The target is a PilZ domain-containing protein from Leptospira.

Target sequence: MHYNRIPNTVTVYWSKLADQSLRLAENILKGLLHRTDSPIEPGTVLELKLGTISLSGGIQIPVKVIRCKKISEAEYDLYLNYTERDFNKIQEIEDLIRDLS

Starting nanobody, numbered sequentially along the chain: EVQLVESGGGLVEAGGSLRLSCVASGLTGRILFMAWFRQVPGQEREFVSHISGRSGNTYYADSVKGRFTISRDNAKNAMYLQMNELKPDDTAVYYCAAETVRRPGGGRAEVLVFWGQGTQVTVSS

Predicted complex (target, then binder):
């Protein structure tokens, strides 16, 4: 598994997804790493919305929190794995991160 | 220089359809998104729809989902918004936008947003 950190240039919103039964995507060896100010319980399924600072609507994709690592007071690293197999959407997210890193 | 030119606006009765077009020229760098926004006087611009530059994936505001369809023709460097089942609440100026990224001199990413002039859509009851 390779986790790409979402850079500060990417705007991140999330909410808990109603369908918590979504399963991890098989054969996807890439995930996302996101720094937050509050913890989220591992196993939680989120709807993640990734965009730019400049007002576009963003890319929405469901992810599962695999690990929540406390870094310091009010600083946590979330390890996020994809739950769907839309490779085009996943590639779009990876390309957005690369373009904005 | 970069130009985005919208067309296809007009007056239509409720329940009718319009197709907006946006033709882009002079864009440089990588297109992250092309989008439609709309604005009613005295209100902030509202996101309507966008299409991703790489994958062509589409996204819609809840208020237009199922009624509007965004598409892109890369050969003509054009983007379209098919608007069906129009309602009076859809009355607004519609703007085409392009969001791009480049790295001048290989340095930091620079995100630029370009806007068209807008095209009026009026839906009568």
């Amino acid at each position: 598994m390779h986790y790409n950190r979402i850079p500060n240039t990417v705007t991140v919103y999330w909410s808990k997804l109603a369908d918590q039964s979504l399963r991890l995507a098989e054969n996807i060896l890439k995930g996302l790493l996101h720094r937050t100010d509050s913890p989220i319980e591992p196993g939680t399924v989120l709807e993640l919305k990734l965009g730019t600072i400049s007002l576009s609507g963003g890319i929405q994709i469901p992810v599962k929190v695999i690990r929540c690592k406390k870094i310091s007071e009010a600083e946590y690293d979330l390890y996020l794995n994809y739950t769907e197999r839309d490779f085009n959407k996943i590639q779009e997210i990876e390309d957005l991160i690369r373009d904005l890193s | 220089e970069v130009q985005l030119v919208e067309s296809g606006g007009g007056l239509v009765e409720a329940g009718g359809s319009l197709r907006l077009s946006c033709v882009a020229s002079g864009l440089t760098g990588r297109i992250l998104f092309m989008a439609w926004f709309r604005q009613v006087p005295g209100q902030e611009r509202e996101f309507v729809s966008h299409i991703s530059g790489r994958s062509g994936n589409t996204y819609y505001a809840d208020s237009v989902k199922g009624r509007f369809t965004i598409s892109r023709d890369n050969a003509k460097n054009a983007m379209y918004l098919q608007m069906n089942e129009l309602k009076p609440d859809d009355t607004a100026v519609y703007y085409c936008a392009a969001e791009t990224v480049r790295r001048p001199g290989g340095g930091r990413a620079e995100v630029l947003v370009f806007w068209g002039q807008g095209t009026q859509v009026t839906v009568s009851s």

Nothing here is measured in an assay; all structures and effects on binding are a model's predictions.

A109P renders the nanobody a more potent binder in the prediction. In CDR3, A109 only grazes the target's D99 and L100, whereas the proline rests against L100. Its ring offers the leucine more nonpolar surface and restricts the loop's backbone, either of which could account for the gain. A109P is carried forward.

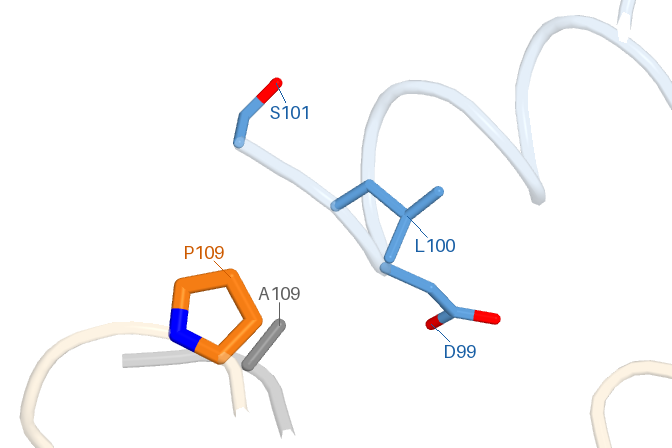
A109P beside target residues D99, L100 and S101, with the old side chain in gray, the new one in orange and the target's residues in blue. In every panel, a dashed line is a polar contact in that particular model; only those that persist from model to model count as bonds in the text.

The E99D/R103Q design is predicted to be a far worse binder than the best design so far, and is dropped. In CDR3, E99 hydrogen-bonds to target T52 and lies against T52 and L55, while R103 hydrogen-bonds to the backbone of target R98, D99 and S101. Both replacements are shorter and may not reach these partners, but the model cannot place the variant reliably, and neither mutation can be singled out.

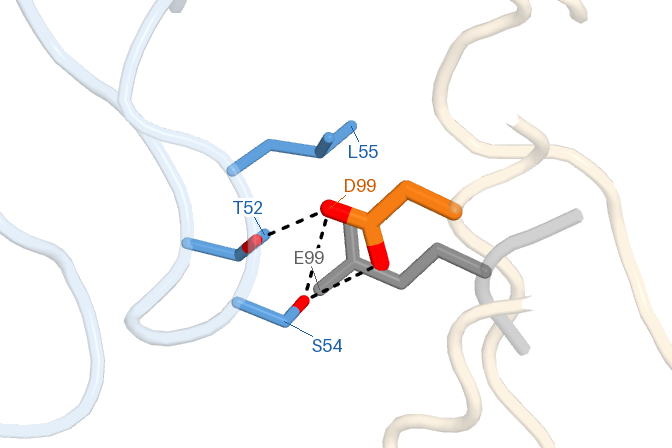
E99D with target residues T52, S54 and L55.

E99Y/P109A greatly weakens predicted affinity and is not kept. It puts a bulky aromatic ring where the binder's glutamate meets target T52 and L55, and removes the proline that leans on target L100. No dependable binding geometry emerges. Undoing a helpful proline probably contributes, though this pair leaves the tyrosine's share unknown.

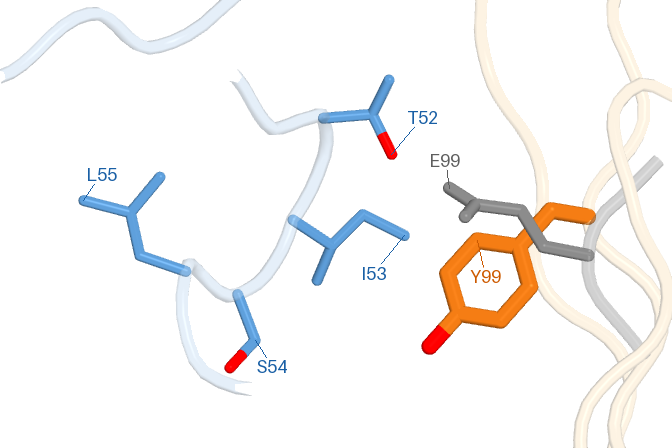
E99Y with target residues T52 to L55.

Following S52N/S55N in CDR2, modelled binding is essentially unaltered, so the best design so far stands. N52 preserves the serine's hydrogen bond to target E92 but not its packing, and N55 gives up a contact with E92 that is marginal anyway. Elsewhere, binder F33 gains contact with target L55 and binder V101 leaves target D99. An amide can donate a hydrogen bond much as a hydroxyl does, which may explain the tolerance.

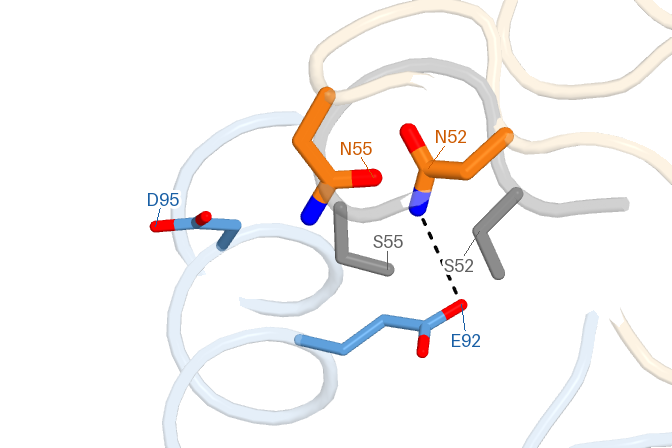
S52N and S55N with target residues E92 and D95.

When V101T/P109S is introduced into the best design so far, predicted binding declines sharply. Before the change, these CDR3 residues sit against target D99 and L100, respectively; afterwards, the model finds no convincing arrangement. Both mutations put a hydroxyl into a nonpolar side chain's place, and serine also frees the backbone. Either could be costly, and both are discarded.

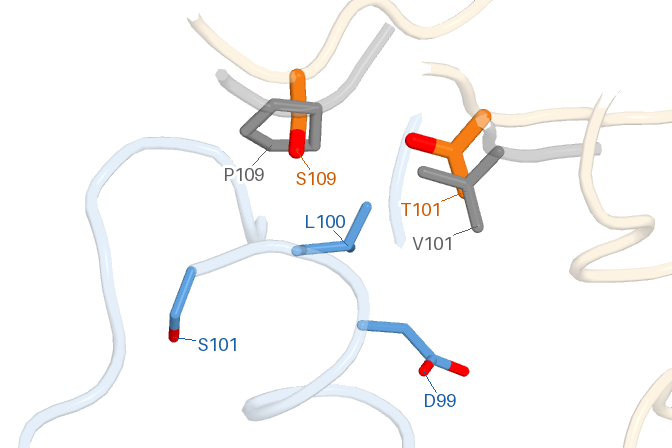
P109S and V101T with target residues D99, L100 and S101.

The R30V/V113S design is expected to bind much like the best design so far, and is not adopted. In CDR1, valine loses the salt bridge from R30 to target D99. In CDR3, serine turns packing against target S54 into a hydrogen bond, while V101 shifts from target D99 to L100. The salt bridge may be dispensable, or the new contacts may offset its loss.

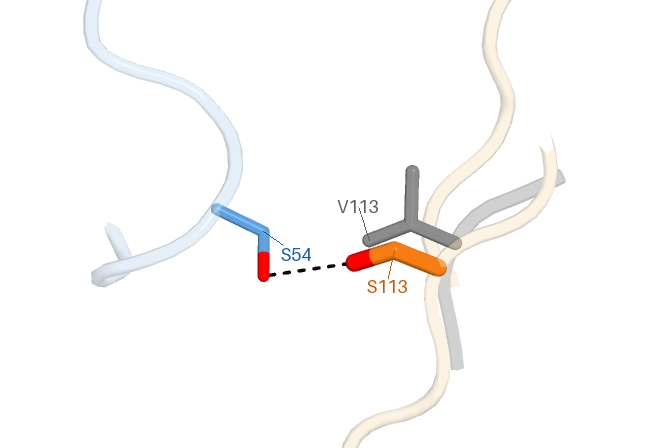
V113S with target residue S54.

N57E/Y59Q leaves predicted potency about where it is, despite rearranging the contacts of CDR2. Originally both residues hydrogen-bond to target E92, with N57 also bonding to the backbone of target N88 and Y59 covering target I59. In their place, E57 forms a salt bridge with target K89, and Q59 hydrogen-bonds to target K49 and Q60. Other contacts shift too, and the exchange appears roughly even. Neither mutation is retained.

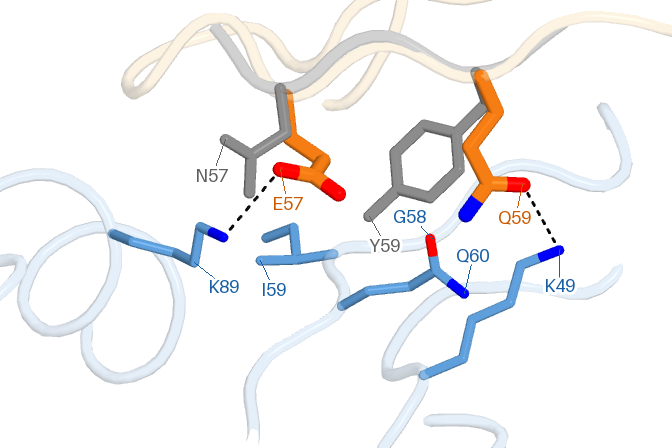
Y59Q and N57E with target residues K49, I59, Q60 and K89, the old binder laid onto the new pose.

H50T/R54D, also in CDR2, gives about as good a binder as the best design so far in the model, and is set aside. The smaller threonine still touches target G57 but no longer G58. Aspartate forfeits the arginine's salt bridge to target D99 and escapes the like charge of target R98, only to sit near the acidic E92 and D95. Its backbone hydrogen bond to E92, with new packing by binder F33 and A35, may compensate for this unpromising charge reversal.

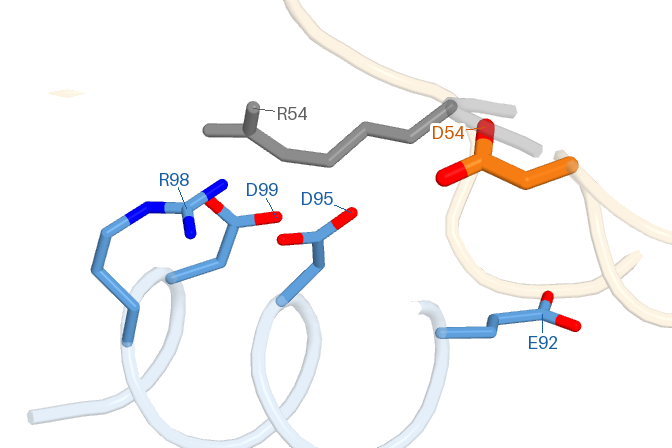
R54D with target residues E92, D95, R98 and D99.

S52H/V111D severely weakens computed affinity and is rejected. S52 hydrogen-bonds snugly to target E92, and V111, in CDR3, lightly brushes target S54 and L100. Histidine may be too large for the first site, and a carboxylate may be poorly solvated beside the leucine at the second. With no trustworthy structure for the variant, both explanations remain guesses.

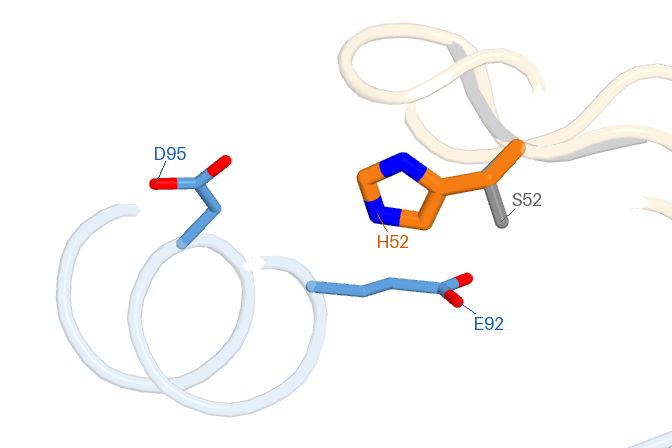
S52H with target residues E92 and D95, the variant laid onto the earlier design's pose.

Following S52N/V111P, predicted binding is enhanced. P111 settles against target L100, which the valine hardly reaches, while N52 only skims target I59 and E92. Binder L32 gains contact with target L96, and binder S55 and N57 with target E92, although binder F37, E99 and V101 lose some packing. Since the earlier pair containing S52N makes little difference, the proline is the likelier contributor, but it is not tested alone. Both mutations join A109P in the best design so far.

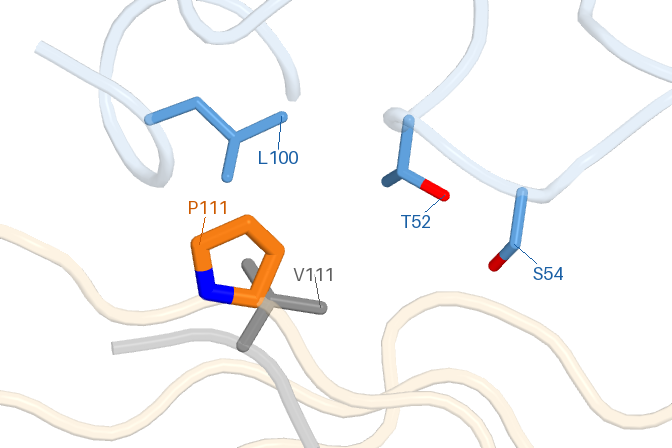
V111P with target residues T52, S54 and L100.

When R30K/R103S is introduced, modelled binding falls steeply, and the pair is dropped. K30 maintains the salt bridge to target D99, though without the arginine's packing. S103 makes no lasting contact, so the hydrogen bonds to the backbone of target R98, D99 and S101 disappear. That is probably the larger loss: arginine's long side chain and spread of hydrogen-bond donors suit the exposed carbonyls at the end of a helix.

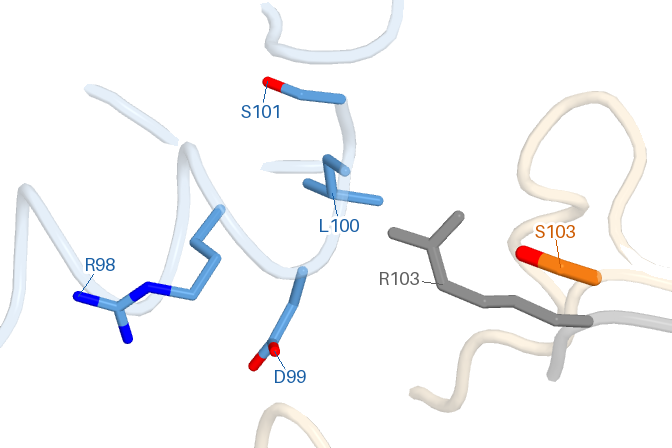
R103S with target residues R98 to S101.

The L32S design is predicted to be a much weaker binder than the best design so far. L32, in CDR1, nestles against target L96, D99 and L100, and with serine there the model cannot settle on a binding mode. This single mutation isolates the position's importance. A small polar side chain presumably cannot cover the target's leucines as another leucine does, and L32 stays.

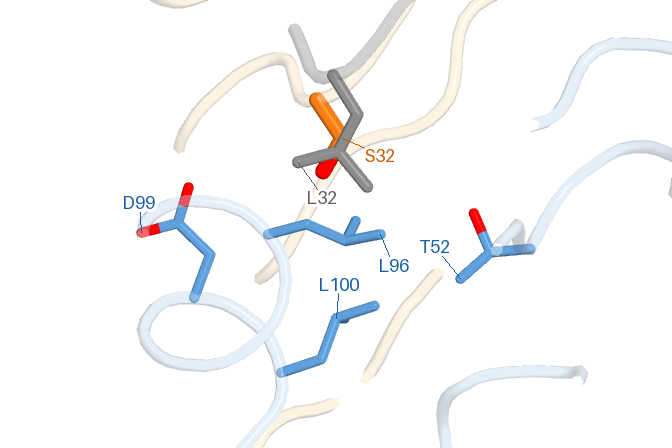
L32S with target residues T52, L96, D99 and L100.

R54M renders the binder far less potent in the prediction, so the arginine stays. R54 lies along target D95 and forms a salt bridge with D99, whereas methionine makes only glancing contact with target D95 and R98. Binder L32 also loses target L96, though some other contacts return. It is tempting to blame the missing positive charge, yet H50T/R54D is tolerated in an earlier background. The salt bridge alone therefore does not explain the result.

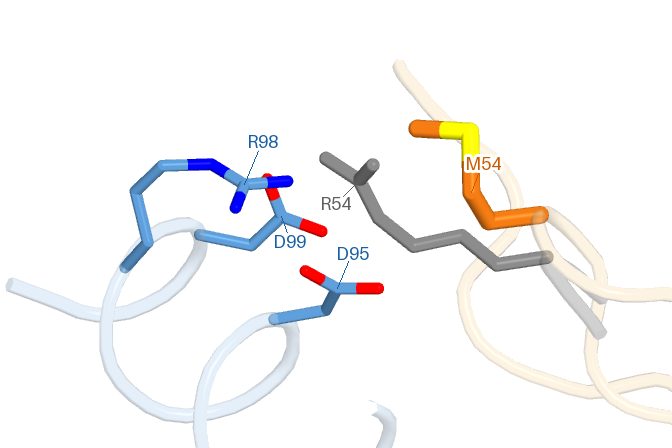
R54M with target residues D95, R98 and D99.

The P109M design is computed to be a far worse binder than the best design so far, and is discarded. Proline fits against target L100 and S101, while the methionine variant cannot be positioned with any certainty. Methionine is also nonpolar, so hydrophobicity seems insufficient here. The compact shape of proline, or its hold on the backbone, is probably what counts.

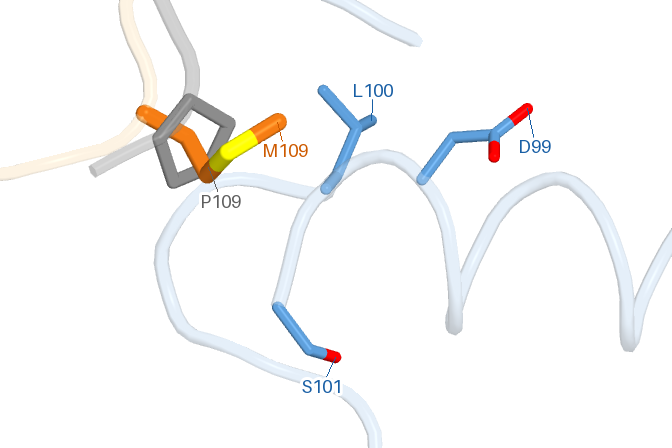
P109M with target residues D99, L100 and S101.

P109A/V113I weakens predicted affinity and is not kept. Alanine still meets target L100 but loses S101, while isoleucine rests on target S54 just as valine does. Farther away, binder L32 loses target L96, and binder F33 moves from target I59 to T52. The decline agrees with a preference for proline at 109, although a cost from the larger I113 cannot be excluded.

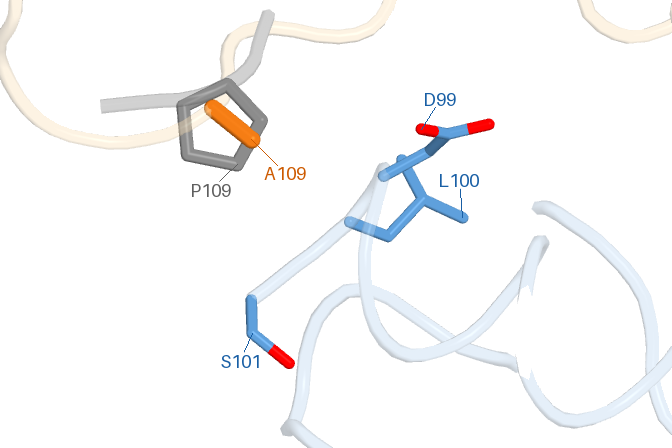
P109A with target residues D99, L100 and S101.

Following E99Y alone, expected binding is reduced. Tyrosine replaces the glutamate's hydrogen bond to target T52 with packing on the same residue. Binder R54 gains a salt bridge to target D95, but binder L32 loses its packing on target L96, as do binder S55 and N57 on target E92. The large, rigid ring may fit awkwardly enough to shift the interface. The mutation is left behind.

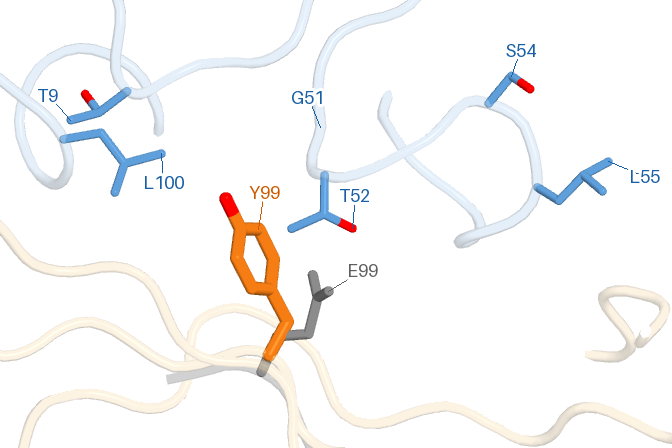
E99Y with target residues T9, G51, T52, S54, L55 and L100.

When E99L/P104L is introduced into the best design so far, predicted binding improves, and both mutations are kept. Like tyrosine, L99 trades the hydrogen bond to target T52 for packing, but its smaller aliphatic side chain may suit the space better. Binder F33 moves from target I59 to T52, framework F37 meets target I53, and N52 takes over from S55 in hydrogen-bonding to target E92. Binder L32 again loses target L96, so that loss need not be harmful. Position 104, in CDR3, has no persistent target contact before or after, but removing its proline could reshape the loop, and the credit belongs to the pair.

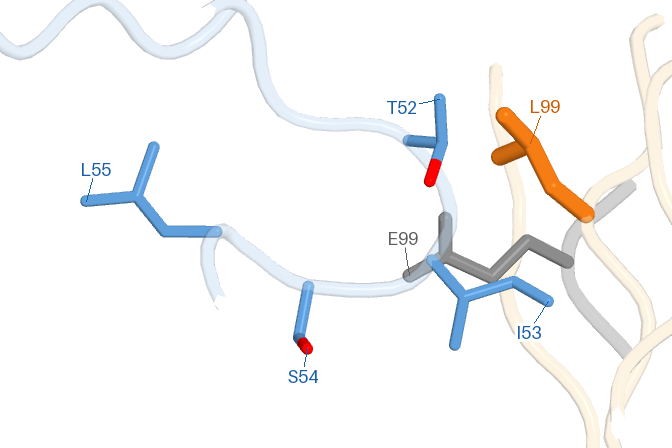
E99L with target residues T52 to L55.

The best design overall carries S52N/E99L/P104L/A109P/V111P. It is predicted to bind far better than the starting nanobody, and its interface is modelled with confidence.

Final sequence: EVQLVESGGGLVEAGGSLRLSCVASGLTGRILFMAWFRQVPGQEREFVSHINGRSGNTYYADSVKGRFTISRDNAKNAMYLQMNELKPDDTAVYYCAALTVRRLGGGRPEPLVFWGQGTQVTVSS

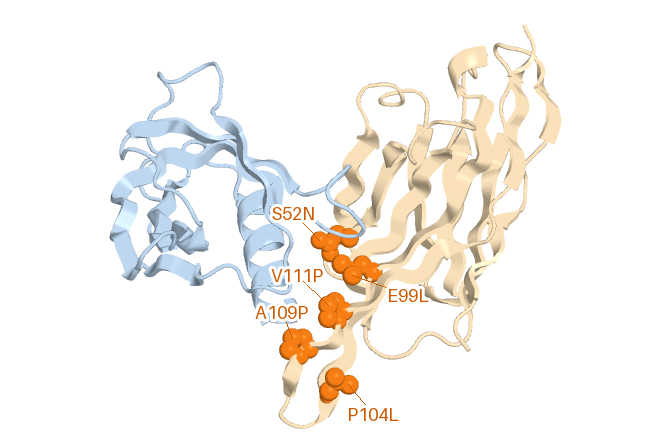
The whole final complex, with the target in pale blue, the binder in pale orange and the side chains that differ from the start as orange spheres.

The predictions favor a binder that surrounds the end of the target's last helix, especially L100, with nonpolar side chains: leucine at 32, valine at 101 and prolines at 109 and 111. Single mutations support L32 and P109 most directly. Polar contacts complete this grip, with binder R103 holding the target's terminal backbone, R54 pairing with target D95 and D99, and a small hydrogen-bond donor at 52, serine or asparagine, facing target E92. Binder R30 also pairs with target D99 but appears more replaceable, as do binder positions 55, 57 and 59.

Around target T52 and I53, the predictions favor hydrophobic packing. Binder F33 and L99 cover the threonine, while F37, A97, V113 and W115 gather around the isoleucine.

They disfavor serine at binder position 32, methionine at 54, tyrosine at 99 and the replacements tried for P109. Shortening R103, or introducing H52, D99, T101 or D111 into the binder, also looks risky, although that evidence comes only from paired mutations.